# Substitutions in a minibinder against a bacterial peroxiredoxin

The site on this thioredoxin-dependent peroxiredoxin from Pseudomonadota posed a mixed chemical problem. A binder had to cover a nonpolar patch rich in methionine while accommodating the aspartates and glutamates around it. The starting design was a helical minibinder of 65 residues.

Target sequence: MEQLWNTPEATSVASSDNAPLRAGEPAPMFCLPDAEMDMFDLGEVLRDKLVVLHFYPRNAMPSSQKQAIAFSEREREFARLGAAVAGVSLDECLTHADFRDEHGISIALLSDPDGEVCRLYGVWQDRTIDGVIRPAVHRATFVIDRDGLLLHADYNVDLRSHTADLLDLLKSLGRKNGNPQEHRRHA

Starting binder sequence: MSPRLRRLYERRLREAGGNPEAVAAFLDRLDRSGFFTDEKIEALVEQYERLLAYRRRRRRRRRRR

Folding the sequences together gives this model.
């Protein structure tokens, strides 16, 4: 067969399926290195916090840099709402470390150079540039609750207001009235 | 990973300048996660070596020899 879209035989899950995820579905679990080569294991982080997971093309793009800086400037607000913020790109850990140091980035920057996690989240795409097909990461943001379920899946990120919109979303989730079950559980 | 391969990676990362405890934690993490093939582990170790080399070069430039 001349079409070989398979990953290694151990996991061929969703290797060719770039279908968008929806709120209410389980978030794909993963483990990726950050800029210090500390492994970010989504399942472990979710034990304590919600996760805001932002996929973006590359650190070198000015729009990606601006968004990572915006998240970092407001990271304490996310933390007060019980959320950790992590960015994912195809850049290697060294590139993330240099970017973090240059711009004072405080959110986790995760390296997915072969795009396995990007494919799991449906953000891997082939783009044609000057007649050449190249892989690219579609900008998207997900909010994942502590049970590993997607609370939000946004494949149409508006970079002008994205950070503020996510904070508003998280605030609305914390303001639910008449449903005290989570607050009564003394987690 | 096999015990022999783990010892090889510990040596490589320590020779690259990795802190022994950090290297051990990193390798324990890879074994524990269940997400990684042997090929992926090798790629991660190579990334770590490059990061460690980058840190050494940054330390030398800041000291201005």
């Amino acid at each position: 067969m001349e079409q070989l879209w398979n990953t290694p035989e151990a996991t061929s899950v969703a290797s060719s399926d770039n279908a968008p995820l929806r709120a209410g579905e389980p978030a794909p679990m993963f483990c990726l290195p950050d800029a210090e080569m500390d492994m970010f294991d989504l399942g472990e982080v979710l034990r304590d916090k919600l996760v805001v997971l932002h996929f973006y093309p590359r650190n070198a793009m000015p729009s990606s840099q601006k968004q990572a800086i915006a998240f970092s400037e407001r990271e304490r607000e996310f933390a007060r709402l019980g959320a950790a913020v992590a960015g994912v790109s195809l850049d290697e850990c060294l590139t993330h470390a240099d970017f973090r140091d240059e711009h004072g980035i405080s959110i986790a920057l995760l390296s997915d150079p072969d795009g396995e996690v990007c494919r799991l989240y449906g953000v891997w795409q082939d783009r044609t540039i000057d007649g050449v097909i190249r892989p690219a990461v579609h900008r998207a943001t997900f909010v994942i609750d502590r049970d590993g379920l997607l609370l939000h899946a946004d494949y149409n990120v508006d970079l002008r207001s994205h950070t503020a919109d996510l904070l508003d979303l998280l605030k609305s989730l914390g303001r639910k009235n008449g449903n005290p079950q989570e607050h009564r559980r003394h987690a | 990973m096999s015990p022999r391969l783990r010892r090889l990676y510990e040596r490589r990362l320590r020779e690259a300048g990795g802190n022994p405890e950090a290297v051990a934690a990193f390798l324990d993490r890879l074994d524990r996660s269940g997400f990684f093939t042997d090929e992926k582990i090798e790629a991660l170790v190579e990334q770590y070596e490059r990061l460690l080399a980058y840190r050494r070069r940054r330390r030398r430039r800041r000291r201005r020899r």

The binder's second helix and the following loop lay against target M29, F30, C31, M37 and M39. Its third helix ran past target P33, M37 and C93 toward D98 and D101. Each step modified the incumbent, the best design up to that point. Nothing was measured experimentally; all structures and binding effects were computational predictions.

## The central loop and flanking helices

G34P appeared beneficial to predicted binding and was carried forward. Neither glycine nor proline made a lasting target contact from this position in the loop between the second and third helices, so contacts did not explain the gain. Proline may have stiffened the loop that presented binder F35 and F36.

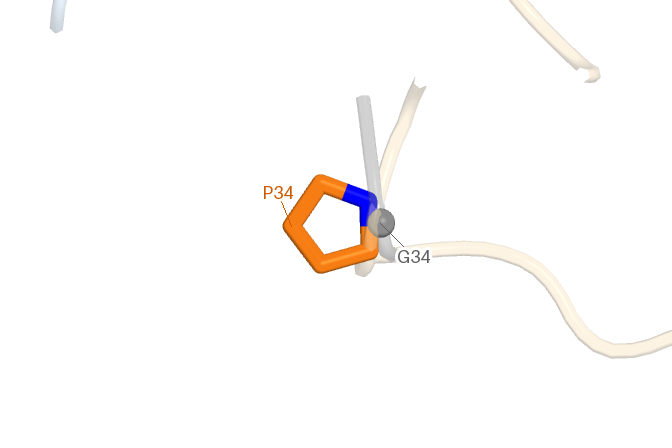
G34P is shown with the old residue in gray and the new in orange; target residues, blue in close-ups, are too distant to appear here. The close-ups each come from a single predicted structure, whose polar contacts are dashed; the discussion ignores those that don't recur across predictions.

The computed binding call for Q47Y, in the third helix, was a large loss. Glutamine had rested against target M37, E92 and C93 and hydrogen-bonded to the C93 backbone, whereas the variant could not be placed reliably. The rigid ring probably could not reproduce the amide's fit, and the incumbent stood.

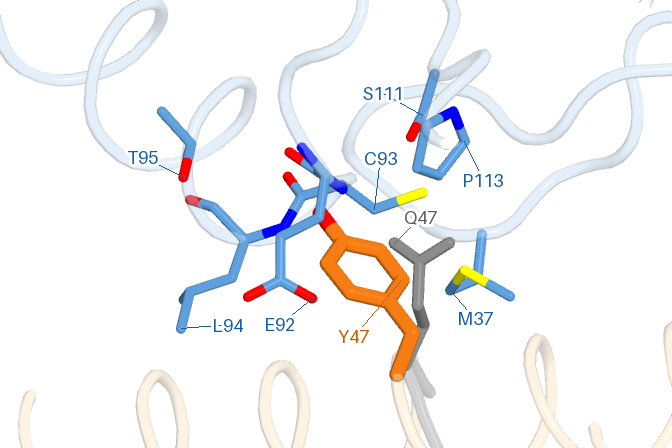
Q47Y is overlaid on the earlier pose beside target M37, E92 and C93.

According to the prediction, R29F with L51I made the binder no better or worse at holding the target, and neither was kept. In the second helix, R29 had touched target M39 and formed a salt bridge with E44; phenylalanine kept M39 and traded the bridge for contact with C31. In the third helix, L51 had met target E36 and L94, while isoleucine met M37, C93 and L94. Both substitutions may have been tolerated, or their effects may have cancelled.

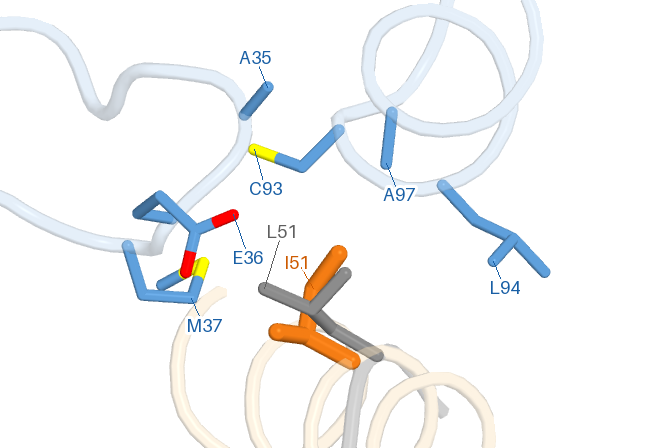
L51I is shown with target E36, M37, C93 and L94.

Applied to the incumbent, F35R was binding-neutral in the model and was not adopted. The loop phenylalanine had covered target M29, F30 and C31, and arginine retained M29 and F30. Its long aliphatic stem plausibly replaced part of the ring's nonpolar surface.

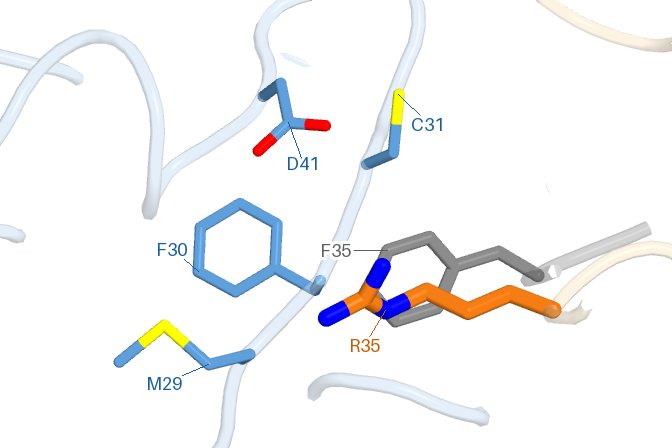
F35R is shown with target M29, F30, C31 and D41.

## Along the third helix

Q47R appeared strongly detrimental to predicted binding and was discarded. The glutamine's contacts with target M37, E92 and C93 disappeared as the binder took a different pose, in which arginine paired with target D145 and D147 and leaned on L149. This suggested that the original site suited a longer, charged side chain poorly, despite the nearby acid.

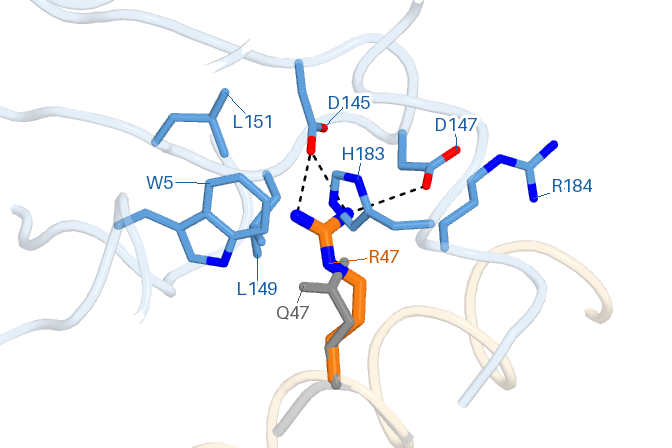
Q47R is shown near target D145, D147 and L149, with the old binder overlaid on the new pose.

For E46A with R58K, the computed binding call was a gain, and both entered the incumbent. Binder position 46 did not engage the target before or after. R58 had no persistent partner in the incumbent, although it had reached target D101 in the starting design, whereas lysine formed salt bridges with both D98 and D101. Those bridges may have helped, as may removing a negative charge near an acidic target or adding a helix-favoring alanine. The step did not separate the two substitutions.

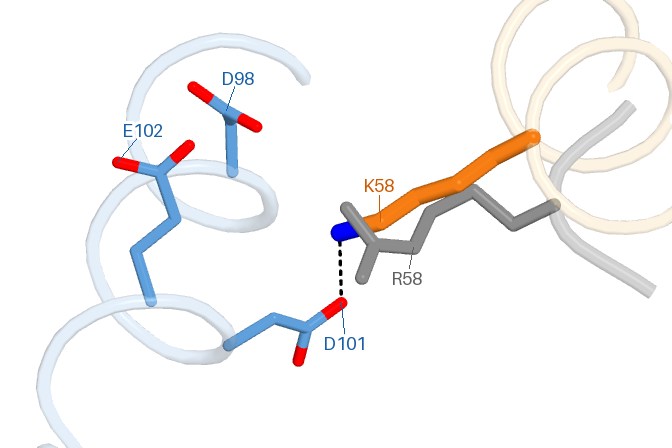
R58K is shown with target D98, D101 and E102.

The prediction was that Q47N with R55L made the binder much worse at holding the target, so the incumbent remained. Q47 had contacted target M37 and E92 and bonded to the C93 backbone. Binder R55 had bonded to the backbone of target A35 and paired with E36, though close to the like-charged R100. The variant had no dependable pose. Asparagine may have been too short to stand in for glutamine, and leucine could supply neither polar interaction of arginine; either could have caused the loss.

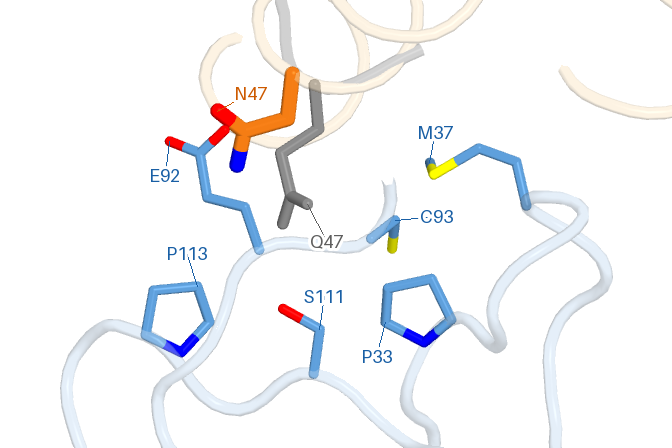
Q47N is overlaid on the earlier pose near target M37, E92 and C93.

## The first helix and adjoining loop

Introduced into the incumbent, R14A was predicted to be binding-neutral and was not retained. Neither residue at this first-helix position engaged the target consistently, so shortening the side chain removed no evident interaction.

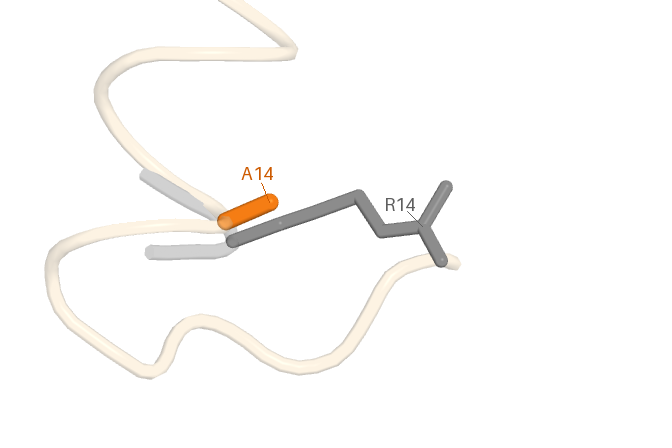
R14A is shown with no target residue close enough to draw.

N19T appeared inconsequential for modelled binding, leaving the incumbent unchanged. It exchanged one small polar residue for another in the loop after the first helix, and neither had a regular partner on the target.

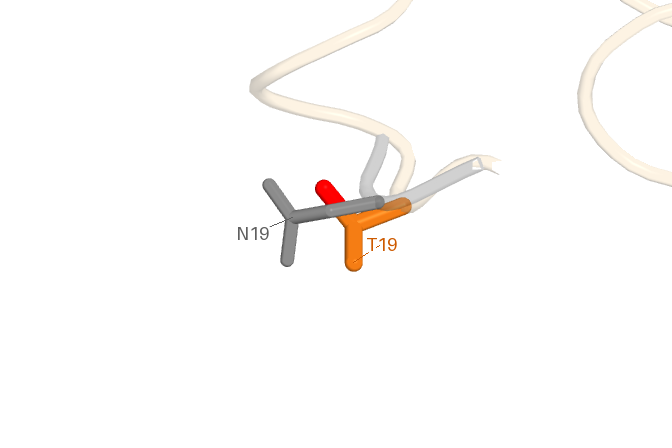
N19T is shown without target residues, none being nearby.

The computed call for R7A was no change in binding, and arginine stayed. This first-helix position lacked sustained target contact with either side chain. As with R14A, losing one positive charge outside the interface seemed to matter little.

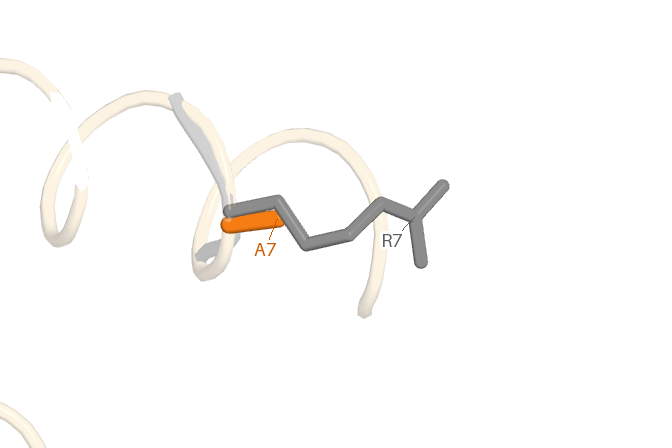
R7A is shown with the target beyond drawing range.

## The nonpolar patch and its margins

According to the prediction, R29G with F35R left the binder much worse at holding the target, and the pair was dropped. Binder R29 had lain against target M39, bonded to its backbone and paired with E44; glycine did none of this. Arginine at binder position 35 kept target F30 but lost M29 and C31. Because F35R alone had been neutral in an earlier incumbent, the loss probably arose from R29G or from the combination. Glycine may also have loosened the second helix.

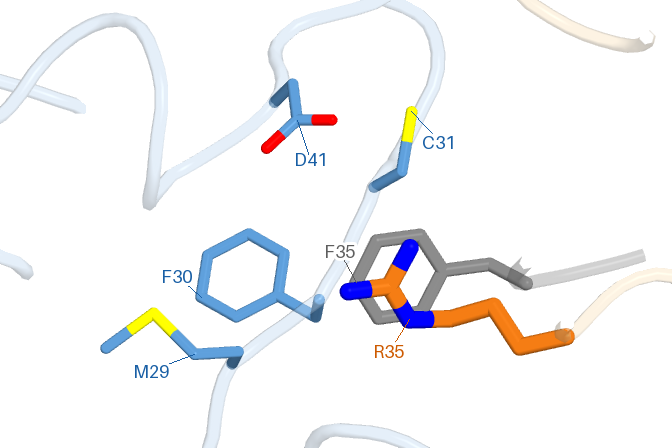
F35R, made together with R29G, is shown beside target M29, F30 and C31.

Applied to the incumbent, F36L with Y48F strongly disfavored predicted binding and was rejected. Loop residue F36 had covered target C31 and M39, but leucine held neither, and neighboring binder F35 lost target F30 and C31. Binder R55 also ceased to lie near target R100. In the third helix, either ring at position 48 met target M37. The contacts pointed to disrupted loop packing, although a cost from removing the tyrosine hydroxyl could not be excluded.

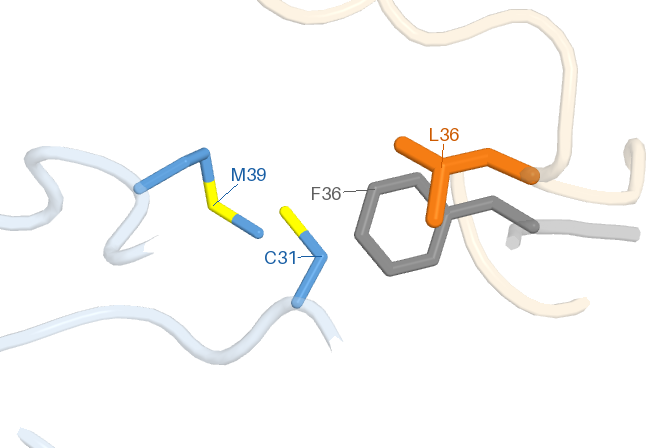
F36L is shown with target C31 and M39.

R29F with Q47Y appeared highly detrimental to computed binding and was not carried forward. Binder R29 had engaged target M39 and E44, and binder Q47 had engaged target M37, E92 and the C93 backbone. No trustworthy arrangement emerged for the variant. Q47Y was the likelier cause, since it had produced a similar result alone, while R29F had been tolerated alongside L51I.

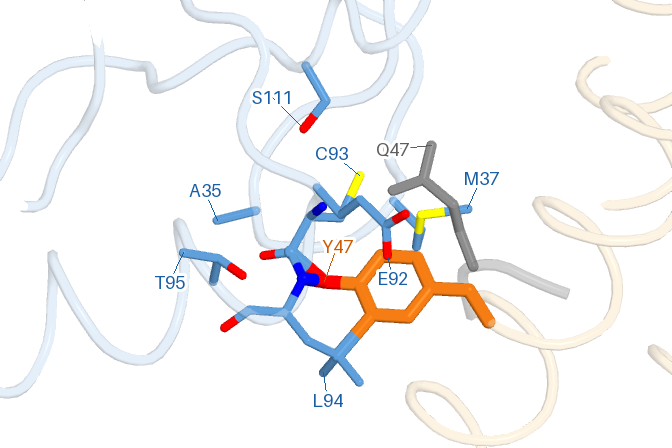
Q47Y, made together with R29F, is shown with target M37, E92 and C93.

## The third helix and the acidic rim

The predicted binding call for K40R was a loss, so lysine was kept. From the start of the third helix, it had formed salt bridges with target D114 and E116, whereas arginine reached only E116. The compact ammonium group may have fitted between these acids better than the broad guanidinium group.

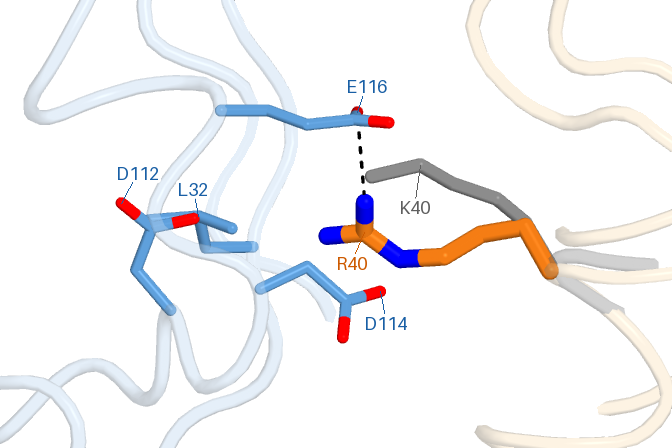
K40R is shown with target D112, D114 and E116.

In the prediction, L44V made the binder neither better nor worse at holding the target, and the incumbent stood. Leucine had rested on target P33, while the shorter valine only grazed M37. Binder L51 also lost contact with target E36. These contacts apparently contributed little on their own.

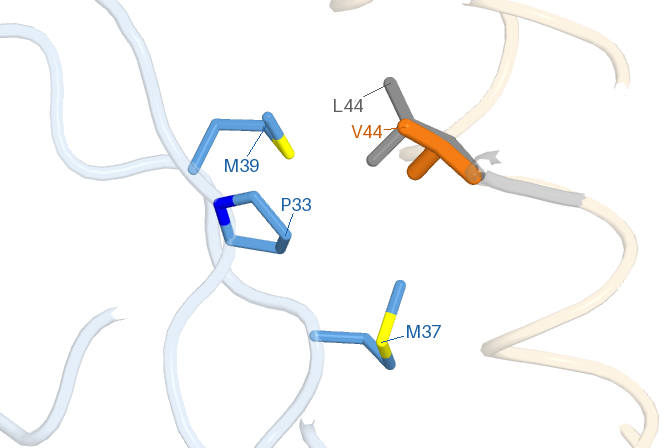
L44V is shown with target P33, M37 and M39.

Made in the incumbent, R29E with Y54R disfavored modelled binding, and neither was adopted. Glutamate still touched target M39 but lost the arginine's backbone hydrogen bond and its salt bridge to target E44. Binder Y54 had lain against target D98 and hydrogen-bonded to it; arginine instead formed a salt bridge there and touched target L94. Placing an acid near target E44 was a plausible cause, but neither substitution was tested alone.

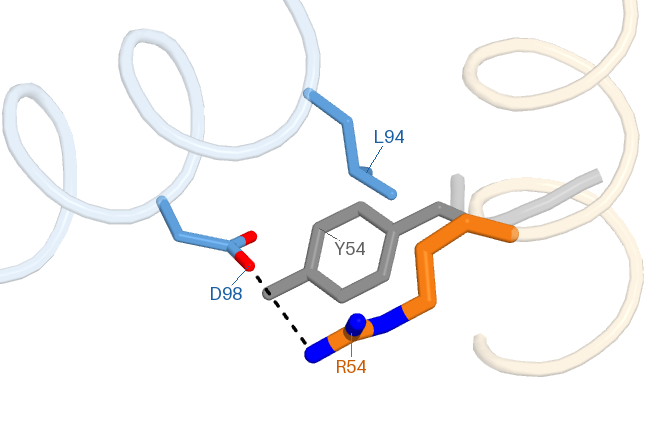
Y54R is shown with target L94 and D98.

R50Y appeared detrimental to predicted binding and was set aside. The third-helix arginine had paired with target E92, whereas tyrosine settled against L94, and binder Y54 lost its packing against target D98. The new nonpolar contact seemingly did not repay these losses.

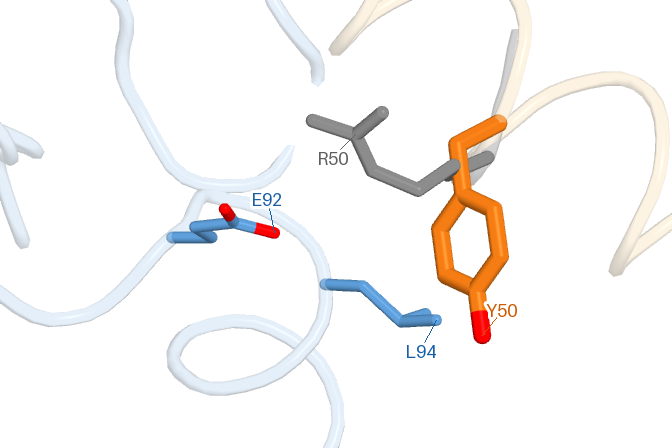
R50Y is shown with target E92 and L94.

## The interface as a whole

The best design carried G34P, E46A and R58K. It was predicted to bind better than the starting design, and its interface was modelled with confidence.

Final binder sequence: MSPRLRRLYERRLREAGGNPEAVAAFLDRLDRSPFFTDEKIEALVAQYERLLAYRRRKRRRRRRR

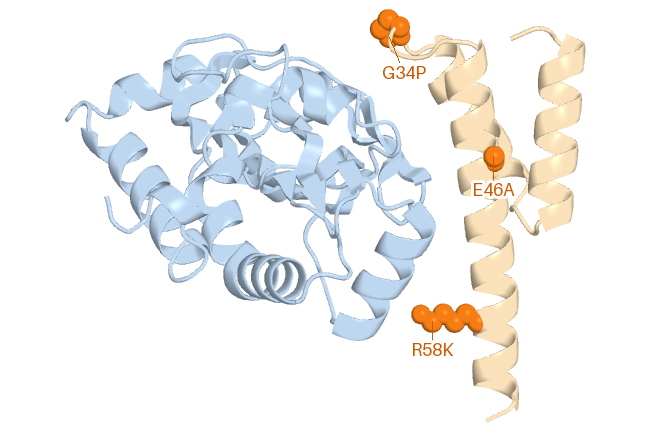
The final complex is shown with the target in pale blue, the binder in pale orange and the side chains from G34P, E46A and R58K as orange spheres.

The predictions most consistently favored glutamine at binder position 47, where it bonded to the backbone of target C93. Every variant with tyrosine, arginine or asparagine there fared far worse. Over the nonpolar patch, they favored proline at binder position 34 and, on evidence from paired substitutions, an aromatic F36 against target C31 and M39, with Y48 on target M37. Binder position 29 seemed to need a large, non-acidic side chain on target M39, making glycine and glutamate choices to avoid.

Around the rim, the predictions favored specific cationic partners: binder K40 for target D114 and E116, binder R50 for target E92 and, together with A46, binder K58 for target D98 and D101. They disfavored arginine at binder position 40 and tyrosine at 50. Binder positions 7, 14, 19, 35 and 44 tolerated the single substitutions tried, but offered no predicted gain.